# A nanobody against cytidine deaminase

The target was a cytidine deaminase from the Terrabacteria group: MILSSEKHEFLIQAAKVAAESAYAPYSNYFVGAAILTESGEIFTGCNIENRVLGGSICAERTAIVKAVSEGHRKFQAIAVHCKNNEGWPCGVCRQFIAEFGLETQIIVESDNKKLVVKKISELLPEKPVGVTT

The starting binder was a nanobody: EVQLVESGGGLVQAGESLRLSCAASGSISNIQMAGWYRQPPGKQREGVAAILRNGRTGYAESVKGRFAISKANAKNTVYLQMNSLRPEDTAVYYCKVWWGNDLYWGQGTQVTVSS

Co-folded model of the target and the binder:
Amino acid sequence: MILSSEKHEFLIQAAKVAAESAYAPYSNYFVGAAILTESGEIFTGCNIENRVLGGSICAERTAIVKAVSEGHRKFQAIAVHCKNNEGWPCGVCRQFIAEFGLETQIIVESDNKKLVVKKISELLPEKPVGVTT
Amino acid sequence: EVQLVESGGGLVQAGESLRLSCAASGSISNIQMAGWYRQPPGKQREGVAAILRNGRTGYAESVKGRFAISKANAKNTVYLQMNSLRPEDTAVYYCKVWWGNDLYWGQGTQVTVSS
């Protein structure tokens, strides 16, 4: 067994720090995310709500957009923290994560303060309908 | 390979301050993040504070407003300023650093706060 569980724990701490920047006046759900690239870099993001709800951006997408804008296309894991809730990604964020690989680990703190780690493929019920290549 | 050495611990009275230092054997200018953890007597290790590469910080609720994490890249050192100490803050304090692809722990420094 490698020491990767300590990396998961530290990545969740990064997500918690990121959540402090969240802009969530409408839901009061403050979410942070930290994504670990294949090369070992960490990018963080927080949710940014908009009065027009479809204009809101989740923490996971914020982190991914930053990493992709820096040229990253492959990721090892993404940690998601929501204050007072489990931080499982919503359906849009799951598809966004899955676009860059089905093996990406999702790290969430459960209600019992334990880390739960799943691959994004385990959070998708079926292959998405849409453009395939 | 990186070694981390914590210092600055000791015995103090409630209400006093301490500053912990975590000296790294190599450059910390390009770390991913650093943090402080503590292990109270007979309890599991718990996170206290973290600082990210971009300088943003976060704290456990029990220490928010009293503790401040910082780093000085020129000194290759991570700090924890602990103000308004309470007996509940008594613990061995550990520094942890994510450097490249590896995690490093210090050996710990004892902080004891008497009432």

Both chains are numbered sequentially, without antibody numbering conventions. The site combined a helical face of the target, including K7, F10, Q13, A14, V17 and S21, with neighbouring strand residues such as L36 and G40 to T44. Its nonpolar side chains lay among charged ones, and the binder approached with all three CDR loops and some framework.

All structures and outcomes were computed, not measured, with each change judged by how its predicted interface scored. Every candidate carried two binder mutations and was compared with the working design, the best found up to that point.

## 1. L52Q and N101F

This candidate scored far below the starting design. In CDR2, L52 had rested on target A14 and V17, while the backbone of CDR3 residue N101 had hydrogen-bonded to target K7. No reliable pose emerged for the mutant. A polar glutamine plausibly suited the nonpolar patch poorly, although phenylalanine could also have disturbed CDR3.

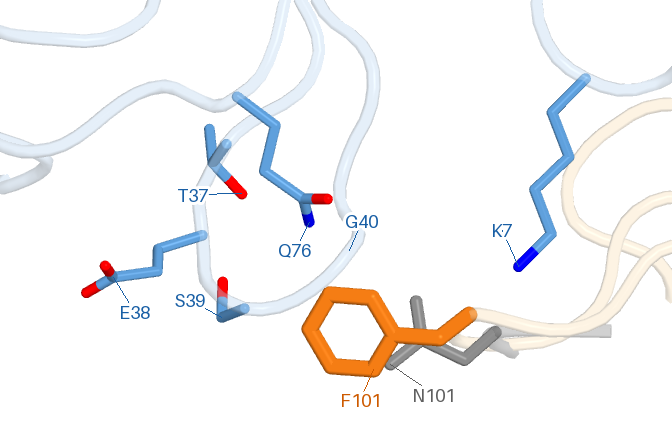
N101F near target K7, S39 and G40, with the old side chain gray, the new one orange and target residues blue. The close-ups each come from a single predicted structure, whose polar contacts are dashed; the discussion ignores those that don't recur across predictions.

## 2. G35L and G58D

The pair scored below the starting design. Both glycines had only grazed the target. In CDR1, L35 now packed against target F10 and Q13; in CDR2, D58 reached target V17 but brought its negative charge close to target E20. Binder K64 lost its salt bridge to that glutamate, and binder Y37 left target F10. Repulsion and crowding may have outweighed the added packing.

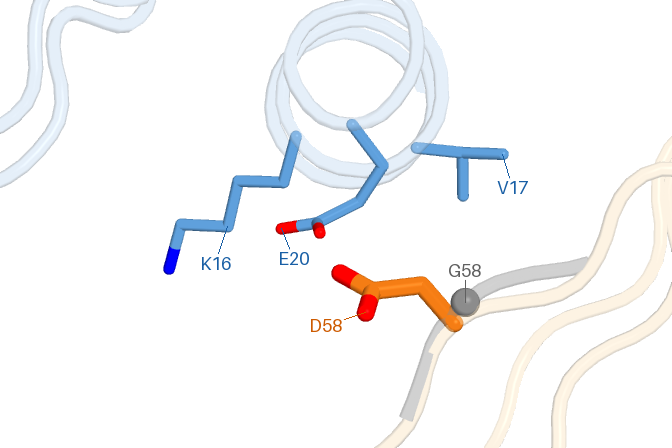
G58D beside target K16, V17 and E20.

## 3. L52Q and L103I

Together these scored far below the starting design. CDR3 residue L103 had lain against target E6, K7 and F10, and isoleucine, branching nearer the backbone, might have fitted differently. The new pose was too uncertain to tell. A second steep drop with L52Q cast suspicion on glutamine over target A14 and V17, without isolating it.

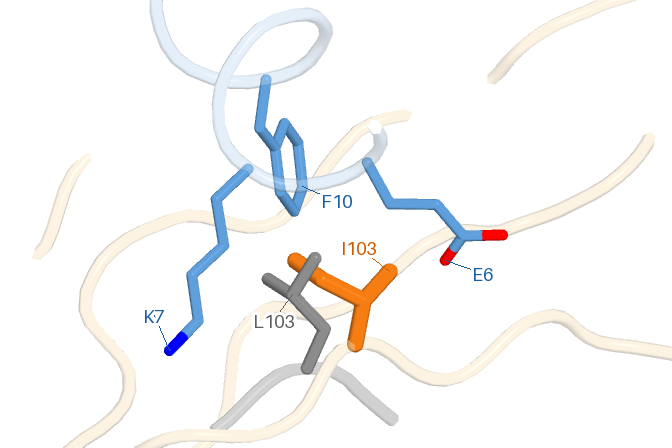
L103I with target E6, K7 and F10.

## 4. G58V and K96M

The result was a score far below the starting design. G58 had skimmed target V17, and K96 in CDR3 had packed on target F10. Both replacements were nonpolar, seemingly appropriate for those partners, yet the complex could not be modelled with confidence. The old contacts did not explain the drop.

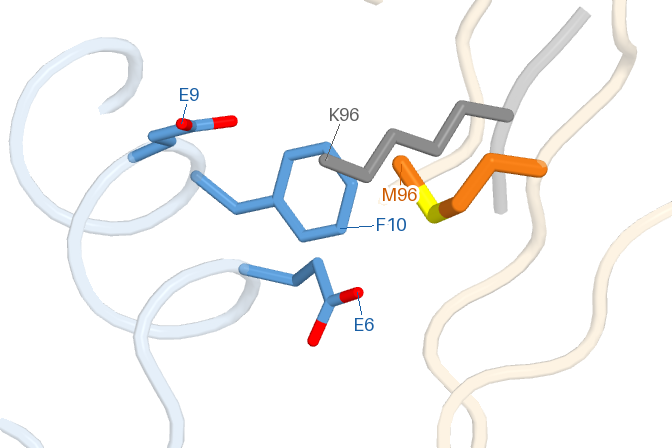
K96M near target E6, E9 and F10.

## 5. A50Y and R56Q

This candidate scored above the starting design and became the working design. In CDR2, the small A50 had hardly reached target V17, whereas tyrosine extended to target F10 and Q13. Q56 kept arginine's hydrogen bond to target S21 without its charge. The added aromatic packing may have compensated for losses elsewhere, including the salt bridge from binder K64 to target E20, but either mutation could have contributed.

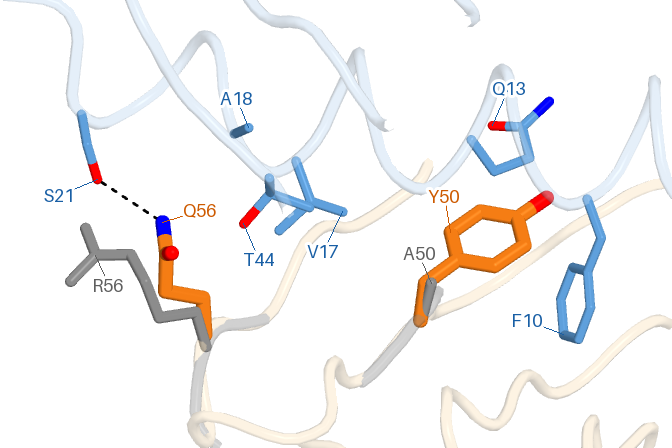
R56Q and A50Y with target F10, Q13, V17 and S21.

## 6. Q32E and W98I

These mutations scored far below the working design. Q32 in CDR1 had packed on target E41 and I42 and hydrogen-bonded to the latter's backbone. W98 in CDR3 had spanned target K7, F10, L11, L36 and I42. No dependable pose remained. Isoleucine probably covered too little of that broad surface, and glutamate may have been repelled by target E41.

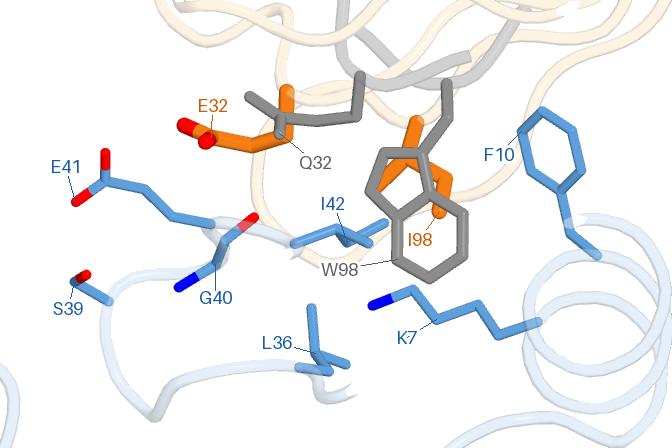
W98I and Q32E with target F10, L36, E41 and I42.

## 7. A34Y and Y50N

The candidate scored below the working design. Asparagine at binder position 50 only brushed target F10, Q13 and V17, giving up tyrosine's packing on the first two. The larger Y34 in CDR1 made no more contact with target F10 than alanine had. This was consistent with a benefit from a large ring at position 50.

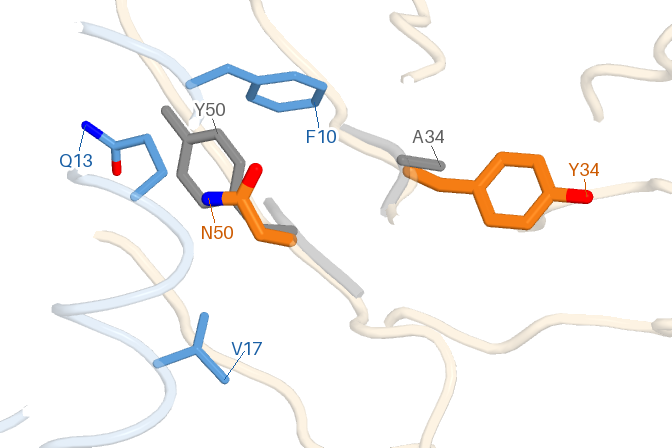
Y50N and A34Y near target F10, Q13 and V17.

## 8. A34I and L52V

This combination scored below the working design. Binder I34 remained marginal to target F10, and V52 still packed on target A14 and V17. Binder N54 and Q56 even gained hydrogen bonds to target T44, so the contacts offered no clear explanation. The shorter valine may have fitted less snugly, or extra bulk at position 34 may have strained the binder.

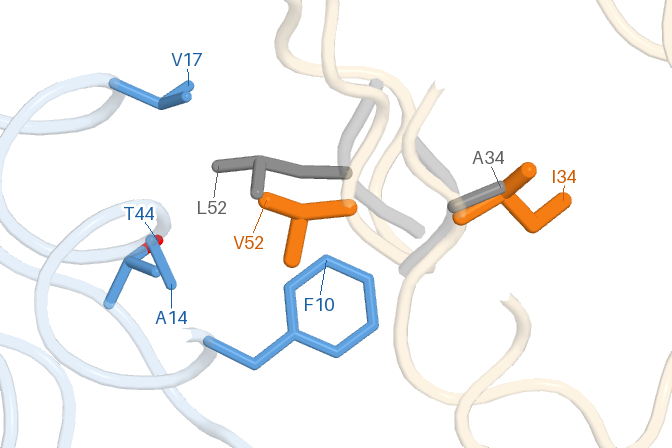
L52V and A34I with target F10, A14, V17 and T44.

## 9. Q56V and W98A

The mutant scored far below the working design, and its placement was uncertain. Valine could not reproduce the side-chain hydrogen bond from binder Q56 to target S21, and alanine removed the rings that had covered target F10, L11, L36 and I42. Both smaller replacements of W98 had now accompanied steep drops, suggesting that its breadth mattered.

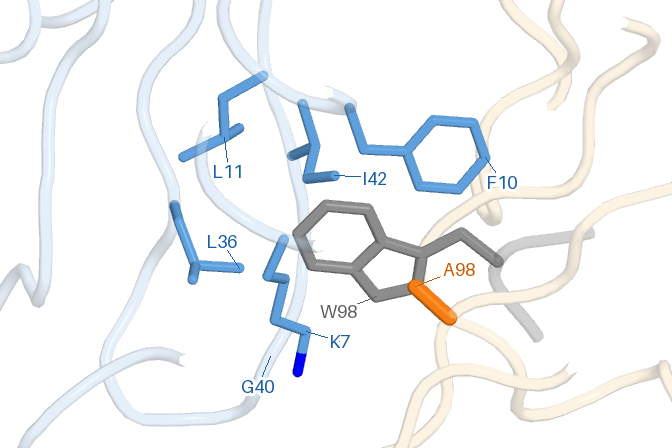
W98A amid target K7, F10, L11, L36 and I42.

## 10. R53L and N54S

This pair scored about level with the working design and was not kept. In CDR2, R53 had formed a salt bridge with target E41, and N54 had lightly touched target T44. Neither replacement held a steady contact, although binder Q56 gained packing on target V17. The salt bridge appeared dispensable here, perhaps because water competes well for exposed charges.

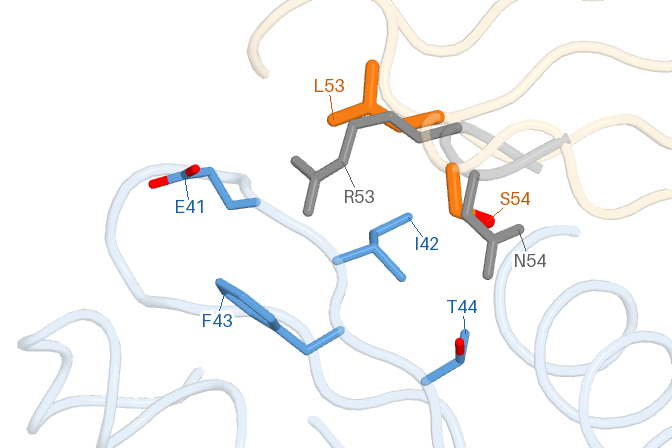
R53L and N54S beside target E41 to T44.

## 11. M33L and G100P

The candidate scored above the working design and replaced it. In CDR1, L33 retained methionine's packing on target F10 and A14 and added target I42, linking helix and strand. In CDR3, P100 settled against target G40, which glycine had scarcely met. Binder Q56 also gained packing and a backbone hydrogen bond at target V17. Leucine's branched shape and proline's stiffening of the loop were both plausible contributors.

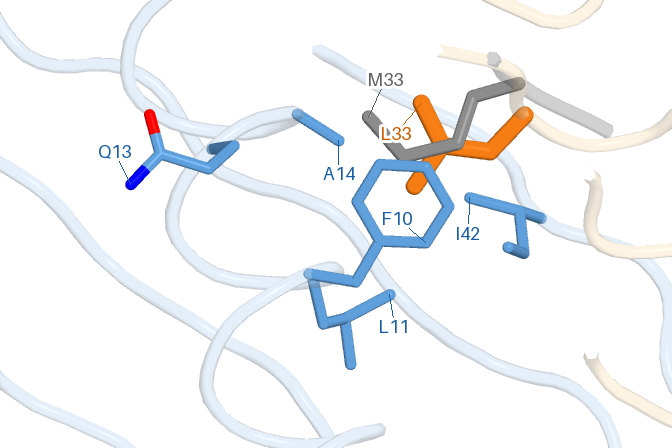
M33L among target F10, A14 and I42.

## 12. Y50W and G55N

These changes scored above the working design and were carried forward. Binder Y50 had packed on target F10, Q13 and V17, whereas W50 packed only on target Q13. Position 55 in CDR2 made no lasting target contact before or after. The contacts therefore did not account for the gain, which might have come from tryptophan's broader face or a change in loop shape.

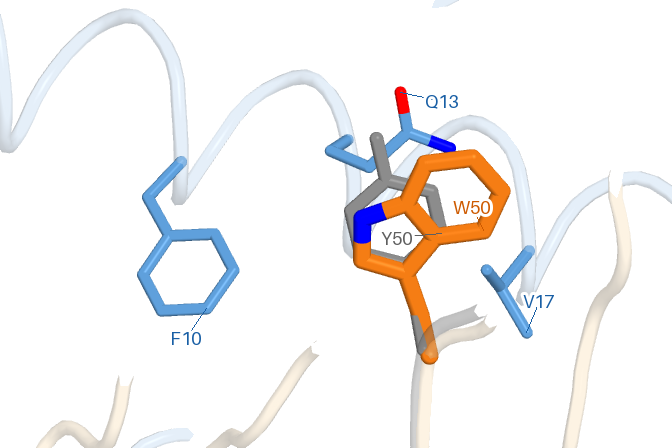
Y50W with target F10, Q13 and V17.

## 13. R53H and K96V

This candidate scored far below the working design. Binder R53 had by now paired with target E41 and E70 and packed on target F43; the shorter, mostly neutral histidine merely grazed target I42. V96 still contacted target F10, but binder Q56 and P100 lost packing. Because R53L had been tolerated earlier, lost charge was an incomplete explanation. Arginine may have mattered more in this background, or valine may have unsettled CDR3.

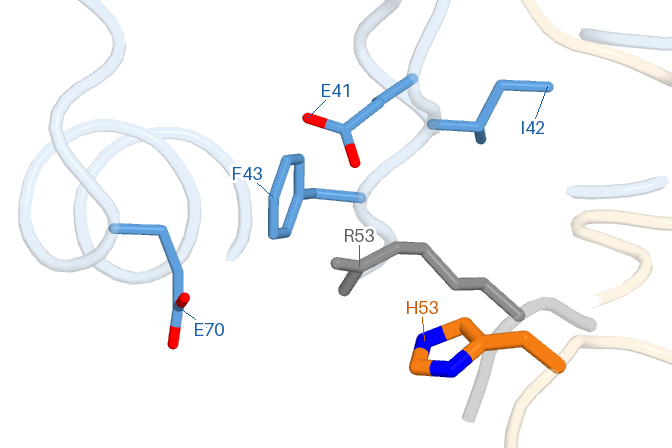
R53H near target E41, I42, F43 and E70.

## 14. L33F and K96A

The two mutations scored far below the working design. Binder F33 kept target F10 and A14 but exchanged target I42 for Q13, and A96 still touched target F10. In CDR3, W98 lost its packing on target L11, and L103 lost target K7. A bulky ring and a shortened neighbour may together have shifted the central packing.

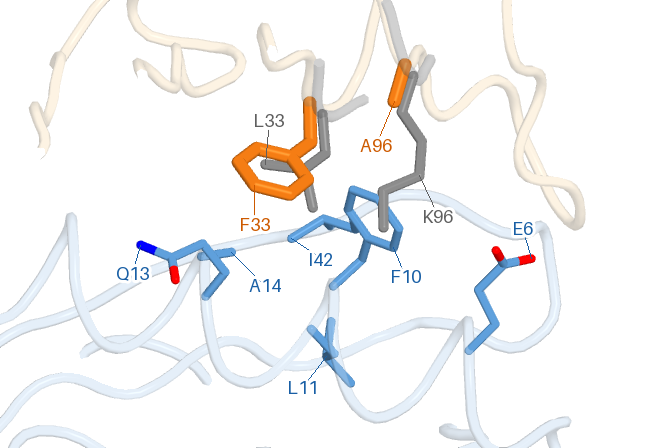
L33F and K96A with target F10, L11, Q13, A14 and I42.

## 15. Q32N and K96N

This candidate scored about the same as the working design and was set aside. Binder N32 preserved glutamine's contacts and added a hydrogen bond to the backbone of target G40, while N96 still packed on target F10. Gains by binder P100 and W105 came with lost packing at L33 and L52. Position 96 thus did not appear to require a positive charge.

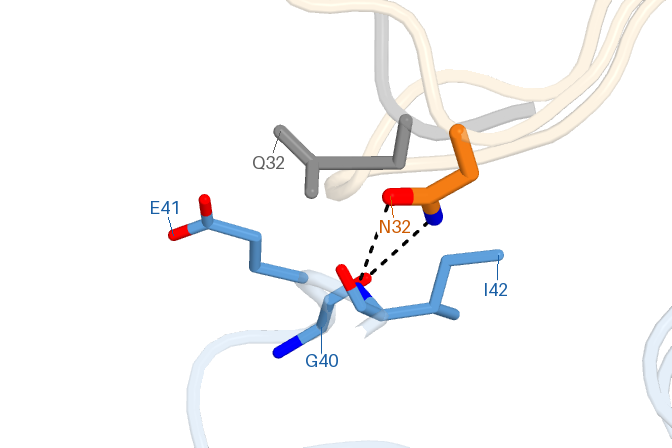
Q32N beside target G40, E41 and I42.

## The final design

Candidate 12 was the best overall and scored far above the start, with a confidently predicted interface. It carried M33L, A50W, G55N, R56Q and G100P: EVQLVESGGGLVQAGESLRLSCAASGSISNIQLAGWYRQPPGKQREGVAWILRNNQTGYAESVKGRFAISKANAKNTVYLQMNSLRPEDTAVYYCKVWWPNDLYWGQGTQVTVSS

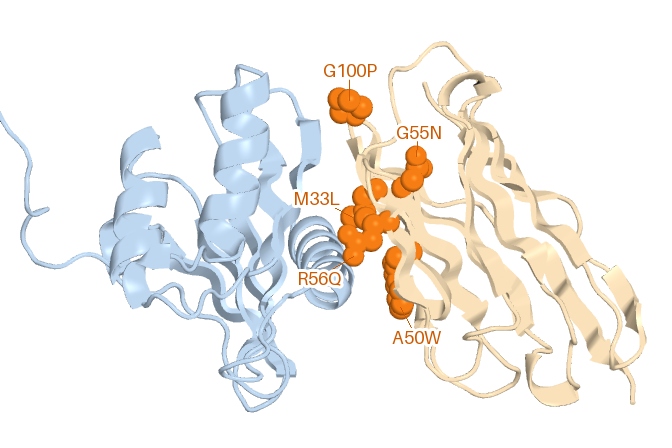
The final complex, with the target pale blue, the binder pale orange and side chains differing from the start as orange spheres.

## What the predictions favored

The predictions favored close nonpolar packing across the target's helix and adjacent strands, although paired mutations left individual contributions uncertain. Binder W98 supplied a broad ring over target F10, L11, L36 and I42, with leucines at position 33 bridging target F10 and I42, at 52 covering target A14 and V17, and at 103 meeting target K7 and F10. A large aromatic at binder position 50 suited target Q13, and proline at 100 fitted against target G40.

Around this core, the preferred binders had an amide at position 32 for the backbone of target I42, glutamine at 56 for target S21, and lysine or asparagine at 96. Arginine at 53 complemented target E41 and E70, though the evidence for needing it was mixed. The changes to avoid, on these predictions, were shrinking W98, making position 52 polar or shorter, enlarging 34, placing phenylalanine at 33 or a nonpolar residue at 96, and introducing acids beside target E20 or E41.